# Minibinder side chains at a DUF488 surface

The site on this bacterial DUF488 domain-containing protein mixes aromatic and aliphatic side chains with charged ones and exposed backbone. A binder has to cover the nonpolar surface while leaving the polar groups with either water or a new partner. Here a 71-residue minibinder meets the site with two helices. All structures and outcomes below come from a predictive model, so real binding may differ.

Target sequence: MINLFNIGFTQKTAEEFFGILRNNKIDCLVDVRLNPNGQLSRFAFEKDLPYFLDKLADGCKYVHRVDFAPKKELLKEVRTKGSAMSKDYKLFEKAFKQQLERESKIENFVEQFNKYHNVVLLCSEPTTEKCHRRVISEVLLNKFSSAIKFGGNL

Starting binder sequence: SEADERRFREIYRRQAEEVRADPGDKDALRQAIEILSLVAAVVSPEDAEPIAADPDDAEGFLRYMDRVLNP

Computed backbone of the complex, before any changes:
């Protein structure tokens, strides 16, 4: 049984971020960002984050699932000022859910991560209301209800 | 270990490069100081103090990093 969490790194200090991971005994952090470059937080830079997780989060493992990130075209559309998706995030969520179901290897998630107990999805946003990680966690919980339970938003 | 220390120095160098590229970004400097201090406390616990650089002083931070990288 996988306990699935969500976490974001903006509006958190490094001490808060890694402390939360330790306190919840997170075994594996799954990065669902399309492009981990241009980071707003120094501790979330992809090149360094595996080392920081090892040293500051009790050896927590790092995996990047780029197929769980919105495709570049979809991200561009939601980020375009005045677009329909920028005005109504539900349009983005619908399109992204279709991407996950049609194009992402959702089926292999349990096989890949069943060796861990506490798995967290990482993106930048401080909360999940307007973040693709929430759509991912909802799809996973619905599809794999016998193998995945919700641990919480961190 | 030597390999662990070498990896730590590599991260120090990368963080210094990012600060040097945008020295006016005080939030980024504060974050760099914090993360490096947290790691130093774990990797080199025998040192009495974490990095205590002024978050408004990018040049002071870079001088400190130069000392750490070239002891």
């Amino acid at each position: 049984m996988i306990n699935l969490f969500n976490i974001g790194f903006t509006q958190k200090t490094a001490e808060e971020f890694f402390g939360i991971l330790r306190n919840n005994k997170i075994d594996c952090l799954v990065d669902v960002r399309l492009n981990p470059n241009g980071q707003l937080s120094r501790f979330a830079f992809e090149k360094d984050l595996p080392y920081f997780l090892d040293k500051l989060a009790d050896g927590c493992k790092y995996v990047h699932r780029v197929d769980f990130a919105p495709k570049k075209e979809l991200l561009k559309e939601v980020r375009t000022k005045g677009s329909a998706m920028s005005k109504d995030y539900k349009l983005f969520e619908k399109a992204f859910k279709q991407q996950l179901e049609r194009e992402s290897k959702i089926e292999n998630f349990v096989e890949q991560f069943n060796k861990y107990h506490n798995v967290v999805l990482l993106c930048s946003e401080p909360t999940t209301e307007k973040c693709h990680r929430r759509v991912i966690s909802e799809v996973l919980l619905n599809k794999f209800s016998s193998a995945i339970k919700f641990g919480g938003n961190l | 270990s030597e390999a662990d220390e070498r990896r730590f120095r590599e991260i120090y160098r990368r963080q210094a490069e990012e600060v040097r590229a945008d020295p006016g970004d005080k939030d980024a400097l504060r974050q760099a100081i914090e993360i490096l201090s947290l790691v130093a406390a774990v990797v080199s616990p025998e040192d009495a103090e974490p990095i205590a650089a002024d978050p408004d002083d990018a040049e002071g931070f870079l001088r400190y990093m130069d000392r750490v990288l070239n002891p």

Replacements are always in the binder. Each design is built from and compared with the working design, the best so far, which is initially the starting sequence.

## Around the target's aromatic patch

The first design is p.Phe8Leu + p.Val39Ala. Binder Phe8, in helix 1, rests on target Tyr51, while Val39, in helix 2, lies against target Tyr51, Phe52 and Leu56. The pair ranks lower and is set aside. Leu8 only grazes the tyrosine, and Ala39 only grazes the phenylalanine. Reduced nonpolar coverage is a likely cause, though the two replacements cannot be separated.

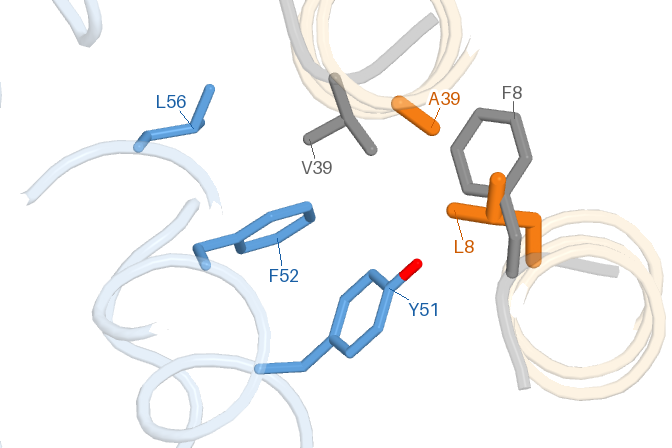
Binder p.Phe8Leu + p.Val39Ala near target Tyr51, Phe52 and Leu56, with old side chains gray, new ones orange and target residues blue. Dashes in these pictures mark polar contacts in a single prediction; the discussion ignores those that don't recur across predictions.

In p.Val43Ile, a helix 2 valine that skims target Tyr51 and Lys55 gains a carbon. This is predicted to be harmless, without benefit, and is not kept. Ile43 reaches the lysine more fully, but binder Phe8 and Gln31 lose contacts, perhaps offsetting the gain.

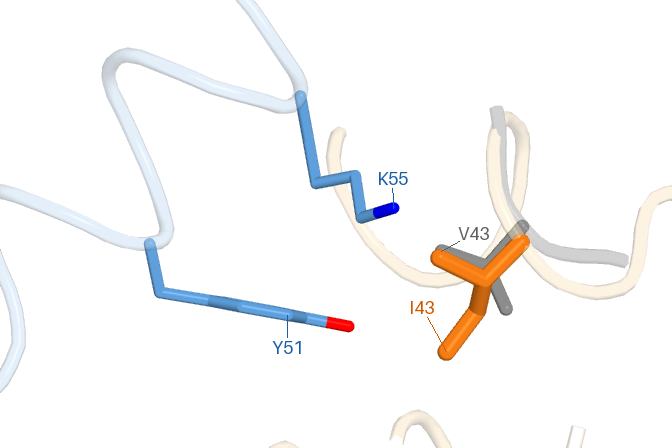
Binder p.Val43Ile beside target Tyr51 and Lys55.

Next, p.Ile11Lys changes a helix 1 residue seated against target Asp48, Tyr51 and Phe52. The modelled interaction gets much weaker, and Ile11 stays. No reliable complex emerges. Although lysine could in principle pair with the aspartate, placing its charge against aromatic rings probably costs too much hydration.

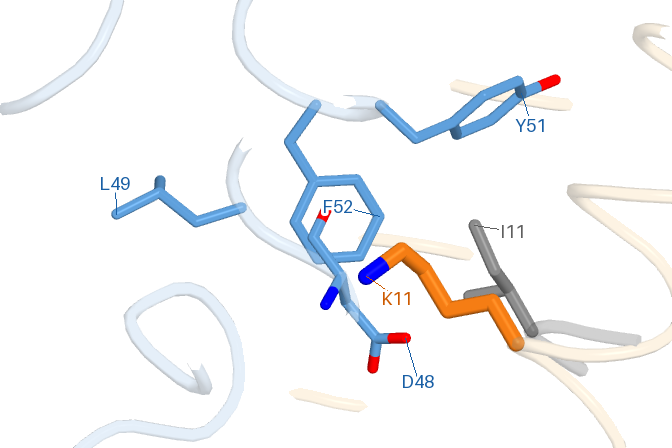
Binder p.Ile11Lys drawn on the working design's pose, with target Asp48, Leu49, Tyr51 and Phe52.

The replacement p.Leu38Val shortens a helix 2 side chain that touches target Ala14, Glu15 and Leu56. It ranks far lower and is dropped. The model cannot place this binder with confidence. Valine branches close to the backbone, so it may both fall short of the target and suit the helix less well.

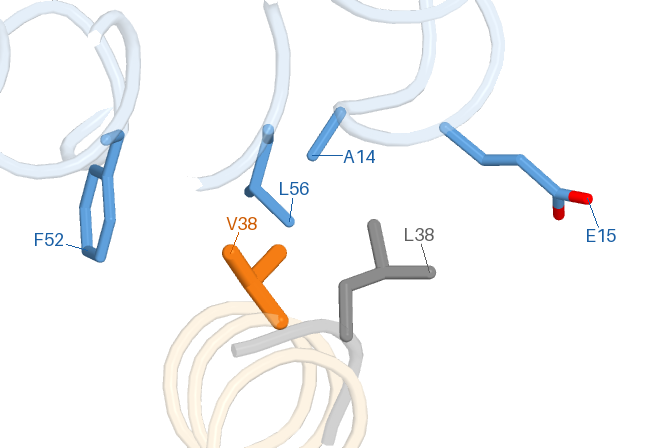
Binder p.Leu38Val among target Ala14, Glu15, Phe52 and Leu56.

## The polar rim and the packing beside it

The design p.Glu18Gln + p.Ala32Val + p.Glu34His spans both helices. Binder Glu18 forms a salt bridge with target Arg42, which Ala32 just brushes. Binder Glu34 lies on target Thr13 and Ala14 and hydrogen-bonds to the backbone of Ala14 and Glu15. The set is predicted to be very harmful and is discarded. Its placement is uncertain. A carboxylate suits the free backbone NH groups at the start of a target helix, so losing Glu34 is a plausible cause, but an unisolated one.

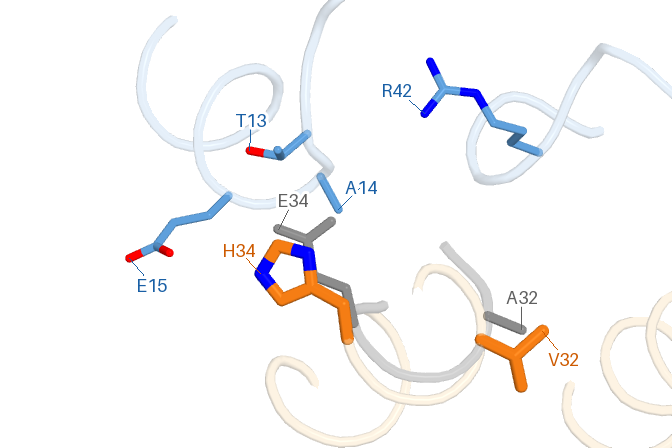
Binder p.Ala32Val + p.Glu34His with target Thr13, Ala14, Glu15 and Arg42.

With p.Ala28Gln, a small helix 2 residue against target Arg42 becomes longer and polar. The rank hardly moves, so alanine remains. Gln28 keeps the packing and adds a hydrogen bond to the arginine, which may be worth little where water competes.

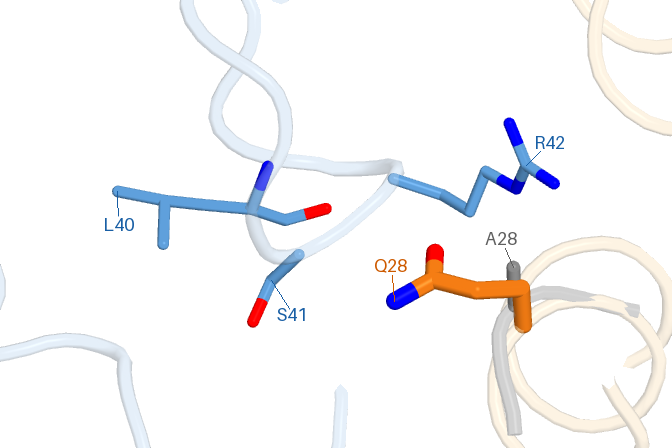
Binder p.Ala28Gln beside target Leu40, Ser41 and Arg42.

In p.Asp4Gly + p.Leu38Met, the helix 1 salt-bridge partner of target Lys55 changes along with the leucine on target Ala14, Glu15 and Leu56. The modelled interaction holds about steady, and neither is adopted. Met38 covers the same residues as leucine, while Gly4 gives up the bridge. Either that bridge matters little or the two effects cancel.

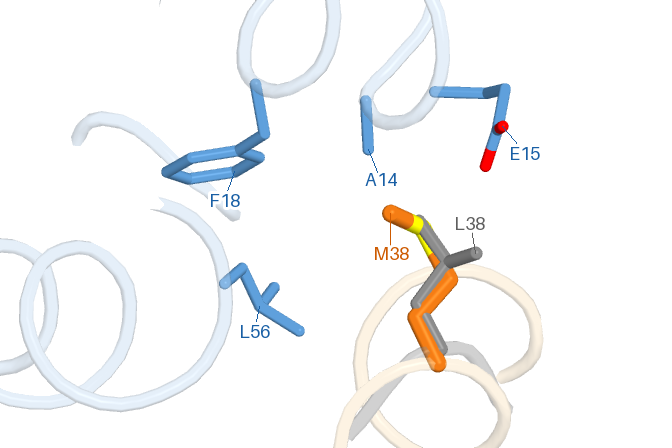
Binder p.Leu38Met with target Ala14, Glu15, Phe18 and Leu56.

The pair p.Arg14Met + p.Glu34Leu makes two charged residues nonpolar. Binder Arg14, in helix 1, bridges to target Asp48 and lies along Phe45 and Lys47; binder Glu34 holds the target backbone at Ala14 and Glu15. This design ranks far lower and is not kept. There is no dependable pose to inspect, but neither new side chain can make those polar bonds, which likely contributes.

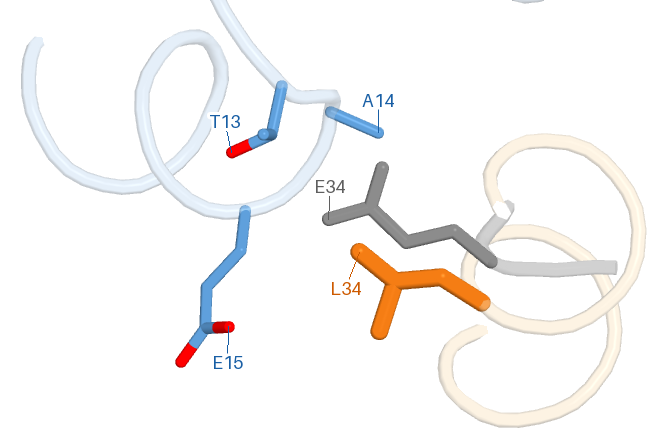
Binder p.Glu34Leu near target Thr13, Ala14 and Glu15.

Aromatic rings enter helix 2 with p.Val39Trp + p.Val42Tyr. Binder Val39 sits on target Tyr51, Phe52 and Leu56, and Val42 lightly meets target Lys55 and Leu56. The predicted harm is large, so both valines stay. The model finds no trustworthy arrangement, possibly because the rings need more room than the interface offers.

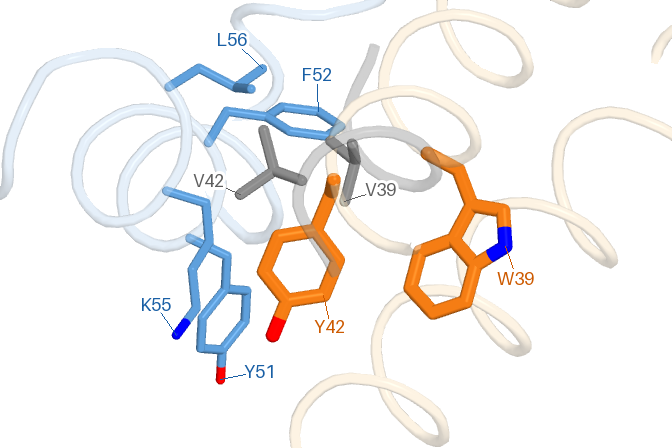
Binder p.Val39Trp + p.Val42Tyr with target Tyr51, Phe52, Lys55 and Leu56.

## Along the target's Arg42 loop

The replacement p.Glu18Asp shortens the helix 1 acid paired with target Arg42. It is predicted to be harmless, and the working design is unchanged. Asp18 retains both packing and salt bridge, presumably because the flexible arginine accommodates either length.

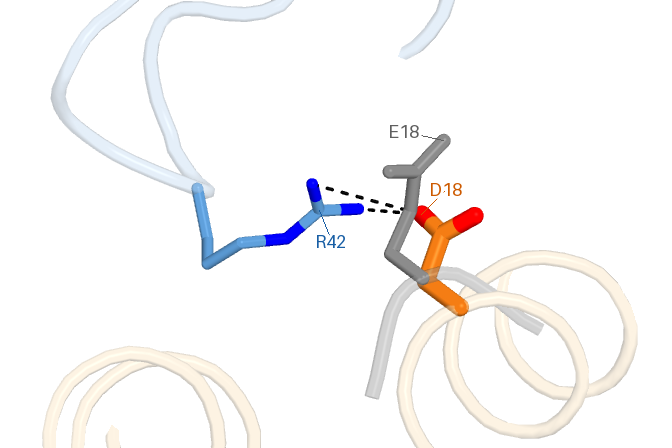
Binder p.Glu18Asp beside target Arg42.

Next comes p.Arg14Lys + p.Ile35Leu. Binder Arg14 pairs with target Asp48, while Ile35, in helix 2, nestles among target Ala14, Phe18, Phe43 and Phe52. The modelled interaction gets weaker, and the pair is dropped. Lys14 preserves the salt bridge, but Leu35 loses target Ala14 and Phe18, and binder Gln15 and Gln31 lose hydrogen bonds. Isoleucine's shape may fit this hollow better, although the lysine could share responsibility.

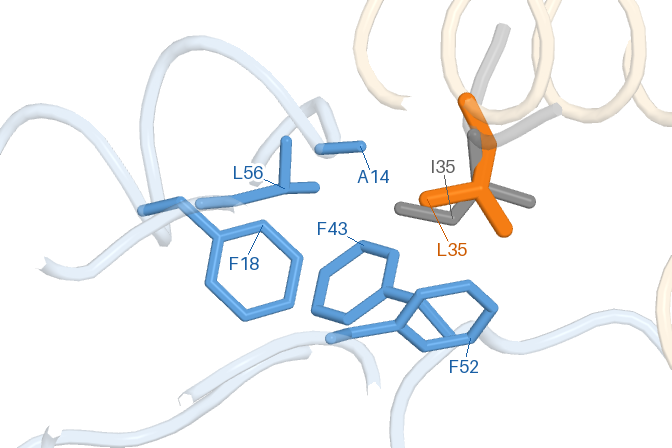
Binder p.Ile35Leu among target Ala14, Phe18, Phe43, Phe52 and Leu56.

The design p.Arg7Gln + p.Gln31Tyr alters two residues that hydrogen-bond to target backbone. Arg7, in helix 1, does so at target Lys47 and leans on Tyr51; Gln31, in helix 2, does so at target Arg42 and touches Ser41. The rank is about level, and neither is retained. Gln7 keeps only the tyrosine contact, while Tyr31 lies against target Arg42 and Phe43 and bonds to the latter's backbone. Gains and losses may balance.

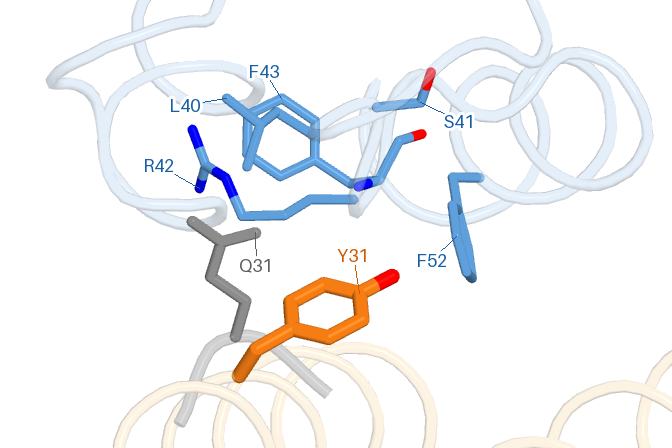
Binder p.Gln31Tyr with target Leu40, Ser41, Arg42, Phe43 and Phe52.

In p.Phe8Ile + p.Ala28Asp, the original residues touch target Tyr51 and Arg42, respectively. Predicted binding is essentially unchanged, as is the working design. Ile8 still meets the tyrosine, suggesting that a ring is unnecessary. Asp28 only skims target Leu40 and Arg42, forming no salt bridge despite the complementary charge.

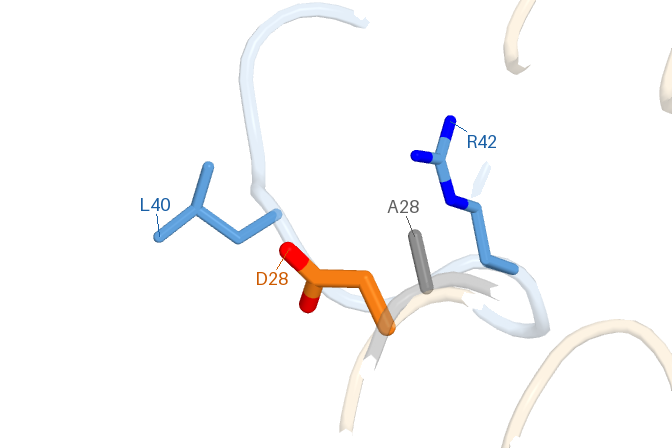
Binder p.Ala28Asp near target Leu40 and Arg42.

## Helix 2 and its surroundings

The design p.Glu18Asp + p.Asp22Asn + p.Leu38Met changes the partner of target Arg42, a binder loop residue with no lasting target contact, and the leucine on target Ala14, Glu15 and Leu56. Together they are predicted to be harmless but are not carried forward. Asp18 and Met38 reproduce the earlier contacts and Asn22 stays unengaged, consistent with the level result.

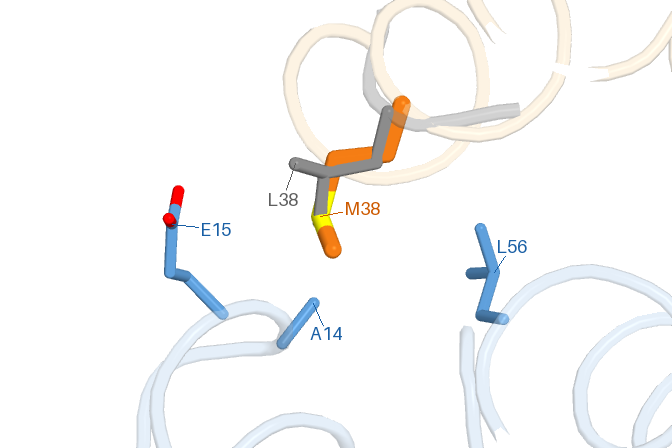
Binder p.Leu38Met beside target Ala14, Glu15 and Leu56.

With p.Phe8Leu + p.Leu38Met, the ring on target Tyr51 changes together with that same leucine. The modelled interaction gets stronger, and this becomes the working design. Met38 again covers target Ala14, Glu15 and Leu56, while Leu8 has no persistent target contact, so the contacts do not explain the gain. Each replacement has appeared in other company without improvement, and neither earns sole credit.

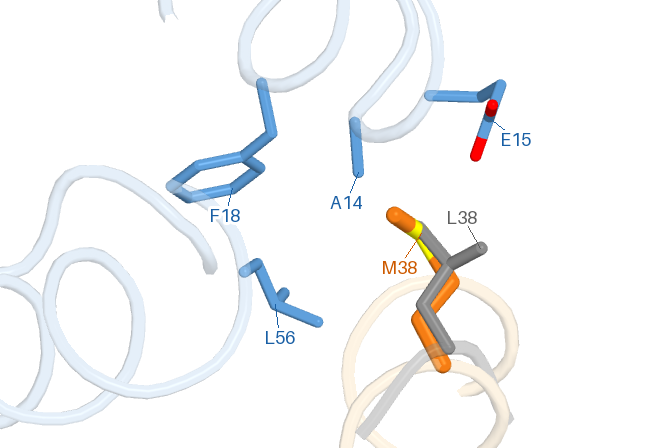
Binder p.Leu38Met among target Ala14, Glu15, Phe18 and Leu56.

On this background, p.Val39Met lengthens the side chain facing target Tyr51, Phe52 and Leu56. It ranks lower, and valine stays. Met39 additionally reaches target Lys55, but binder Val43 loses that lysine and binder Gln31 loses its bond to the target backbone. Extra length may nudge helix 2 out of place.

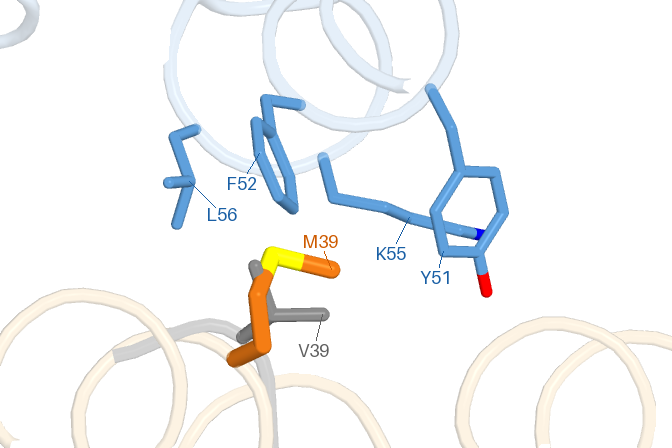
Binder p.Val39Met with target Tyr51, Phe52, Lys55 and Leu56.

The replacement p.Ile33Lys puts a charge at a helix 2 position with no consistent target contact. It is predicted to be helpful and joins the working design. Lys33 also stays off the target, while binder Val39 shifts from target Leu56 to Lys55. The contacts offer no clear explanation; lysine may simply suit a solvent-facing position better.

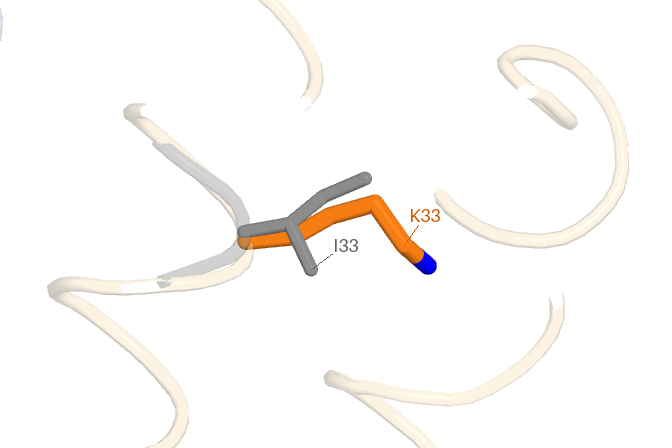
Binder p.Ile33Lys, with no target residue near enough to draw.

## Helix 1 and the charged edges

The design p.Asp4Met + p.Ile11Asn + p.Gln15Tyr runs along helix 1. Asp4 bridges to target Lys55, Ile11 covers target Asp48, Tyr51 and Phe52, and Gln15 hydrogen-bonds to target Asp48 and the Arg42 backbone. The set is predicted to be harmful and is left behind. Met4 touches the lysine without a salt bridge, Asn11 keeps only the phenylalanine, and Tyr15 rests on the arginine without glutamine's hydrogen bonds. Both lost packing and lost polar pairing probably contribute.

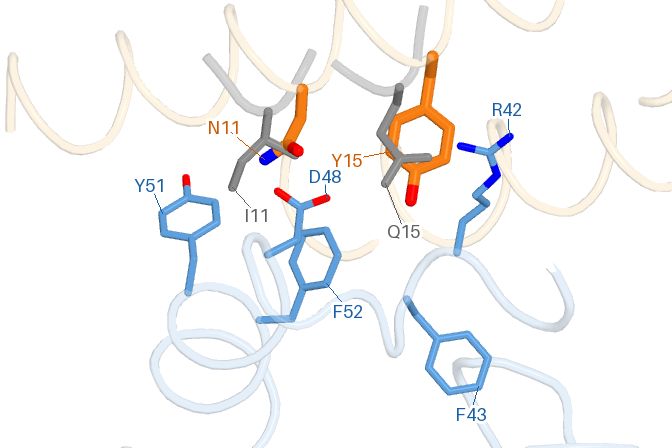
Binder p.Ile11Asn + p.Gln15Tyr with target Arg42, Phe43, Asp48, Tyr51 and Phe52.

For p.Glu18Asp + p.Ala28Leu + p.Asp54Glu, the working design has Glu18 only brushing target Gln39 and Arg42, Ala28 just reaching that arginine, and binder loop residue Asp54 making no steady contact. The modelled interaction gets stronger, and all three are kept. Asp18 forms a salt bridge with target Arg42, Leu28 lies against it, and binder Gln15 gains a hydrogen bond to it while losing the one to target Asp48. Fuller enclosure of the arginine is a plausible reason, though p.Glu18Asp alone is neutral on the starting background and no replacement is isolated here.

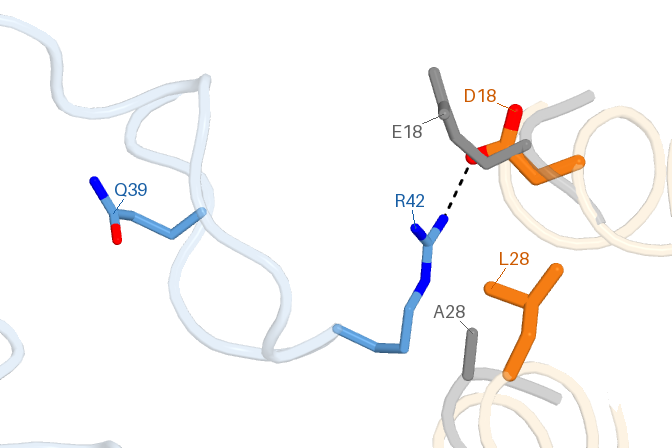
Binder p.Glu18Asp + p.Ala28Leu near target Gln39 and Arg42.

## The whole interface

The overall best design carries p.Phe8Leu + p.Glu18Asp + p.Ala28Leu + p.Ile33Lys + p.Leu38Met + p.Asp54Glu. It ranks far higher than the start, and its interface is predicted with confidence.

Final binder sequence: SEADERRLREIYRRQAEDVRADPGDKDLLRQAKEILSMVAAVVSPEDAEPIAAEPDDAEGFLRYMDRVLNP

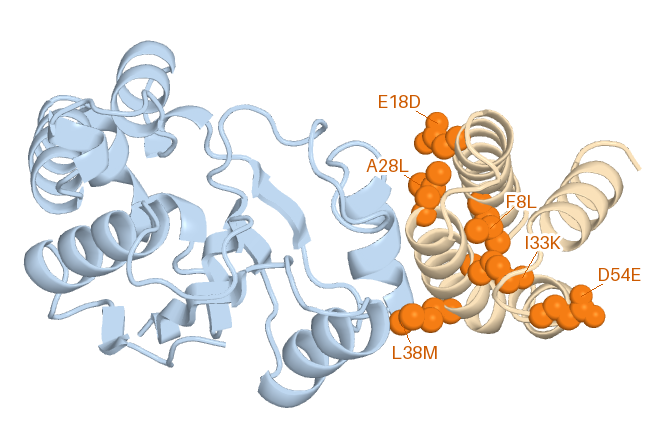
The final complex, with the target pale blue, the binder pale orange and side chains that differ from the start as orange spheres.

The predictions favor a closely fitted nonpolar center: binder Ile11 on target Tyr51 and Phe52, binder Ile35 among target Phe18, Phe43 and Phe52, a compact valine at binder position 39, and leucine or methionine at 38. Leucine suffices at binder position 8, and lysine is preferred to isoleucine at 33, away from the target.

Around that center, the favored designs keep binder Glu34 on the target's Ala14 and Glu15 backbone and binder Arg14 paired with target Asp48, although both are tested only in combinations. Target Arg42 is best met by an acid at binder position 18, glutamines at 15 and 31, and leucine at 28, with some latitude at 28 and 31.

The predictions most directly disfavor lysine at binder position 11, valine at 38 and methionine at 39. Combined replacements also argue against bulky rings at 39 and 42, trimming the nonpolar center, and removing the polar partners of the target's rim.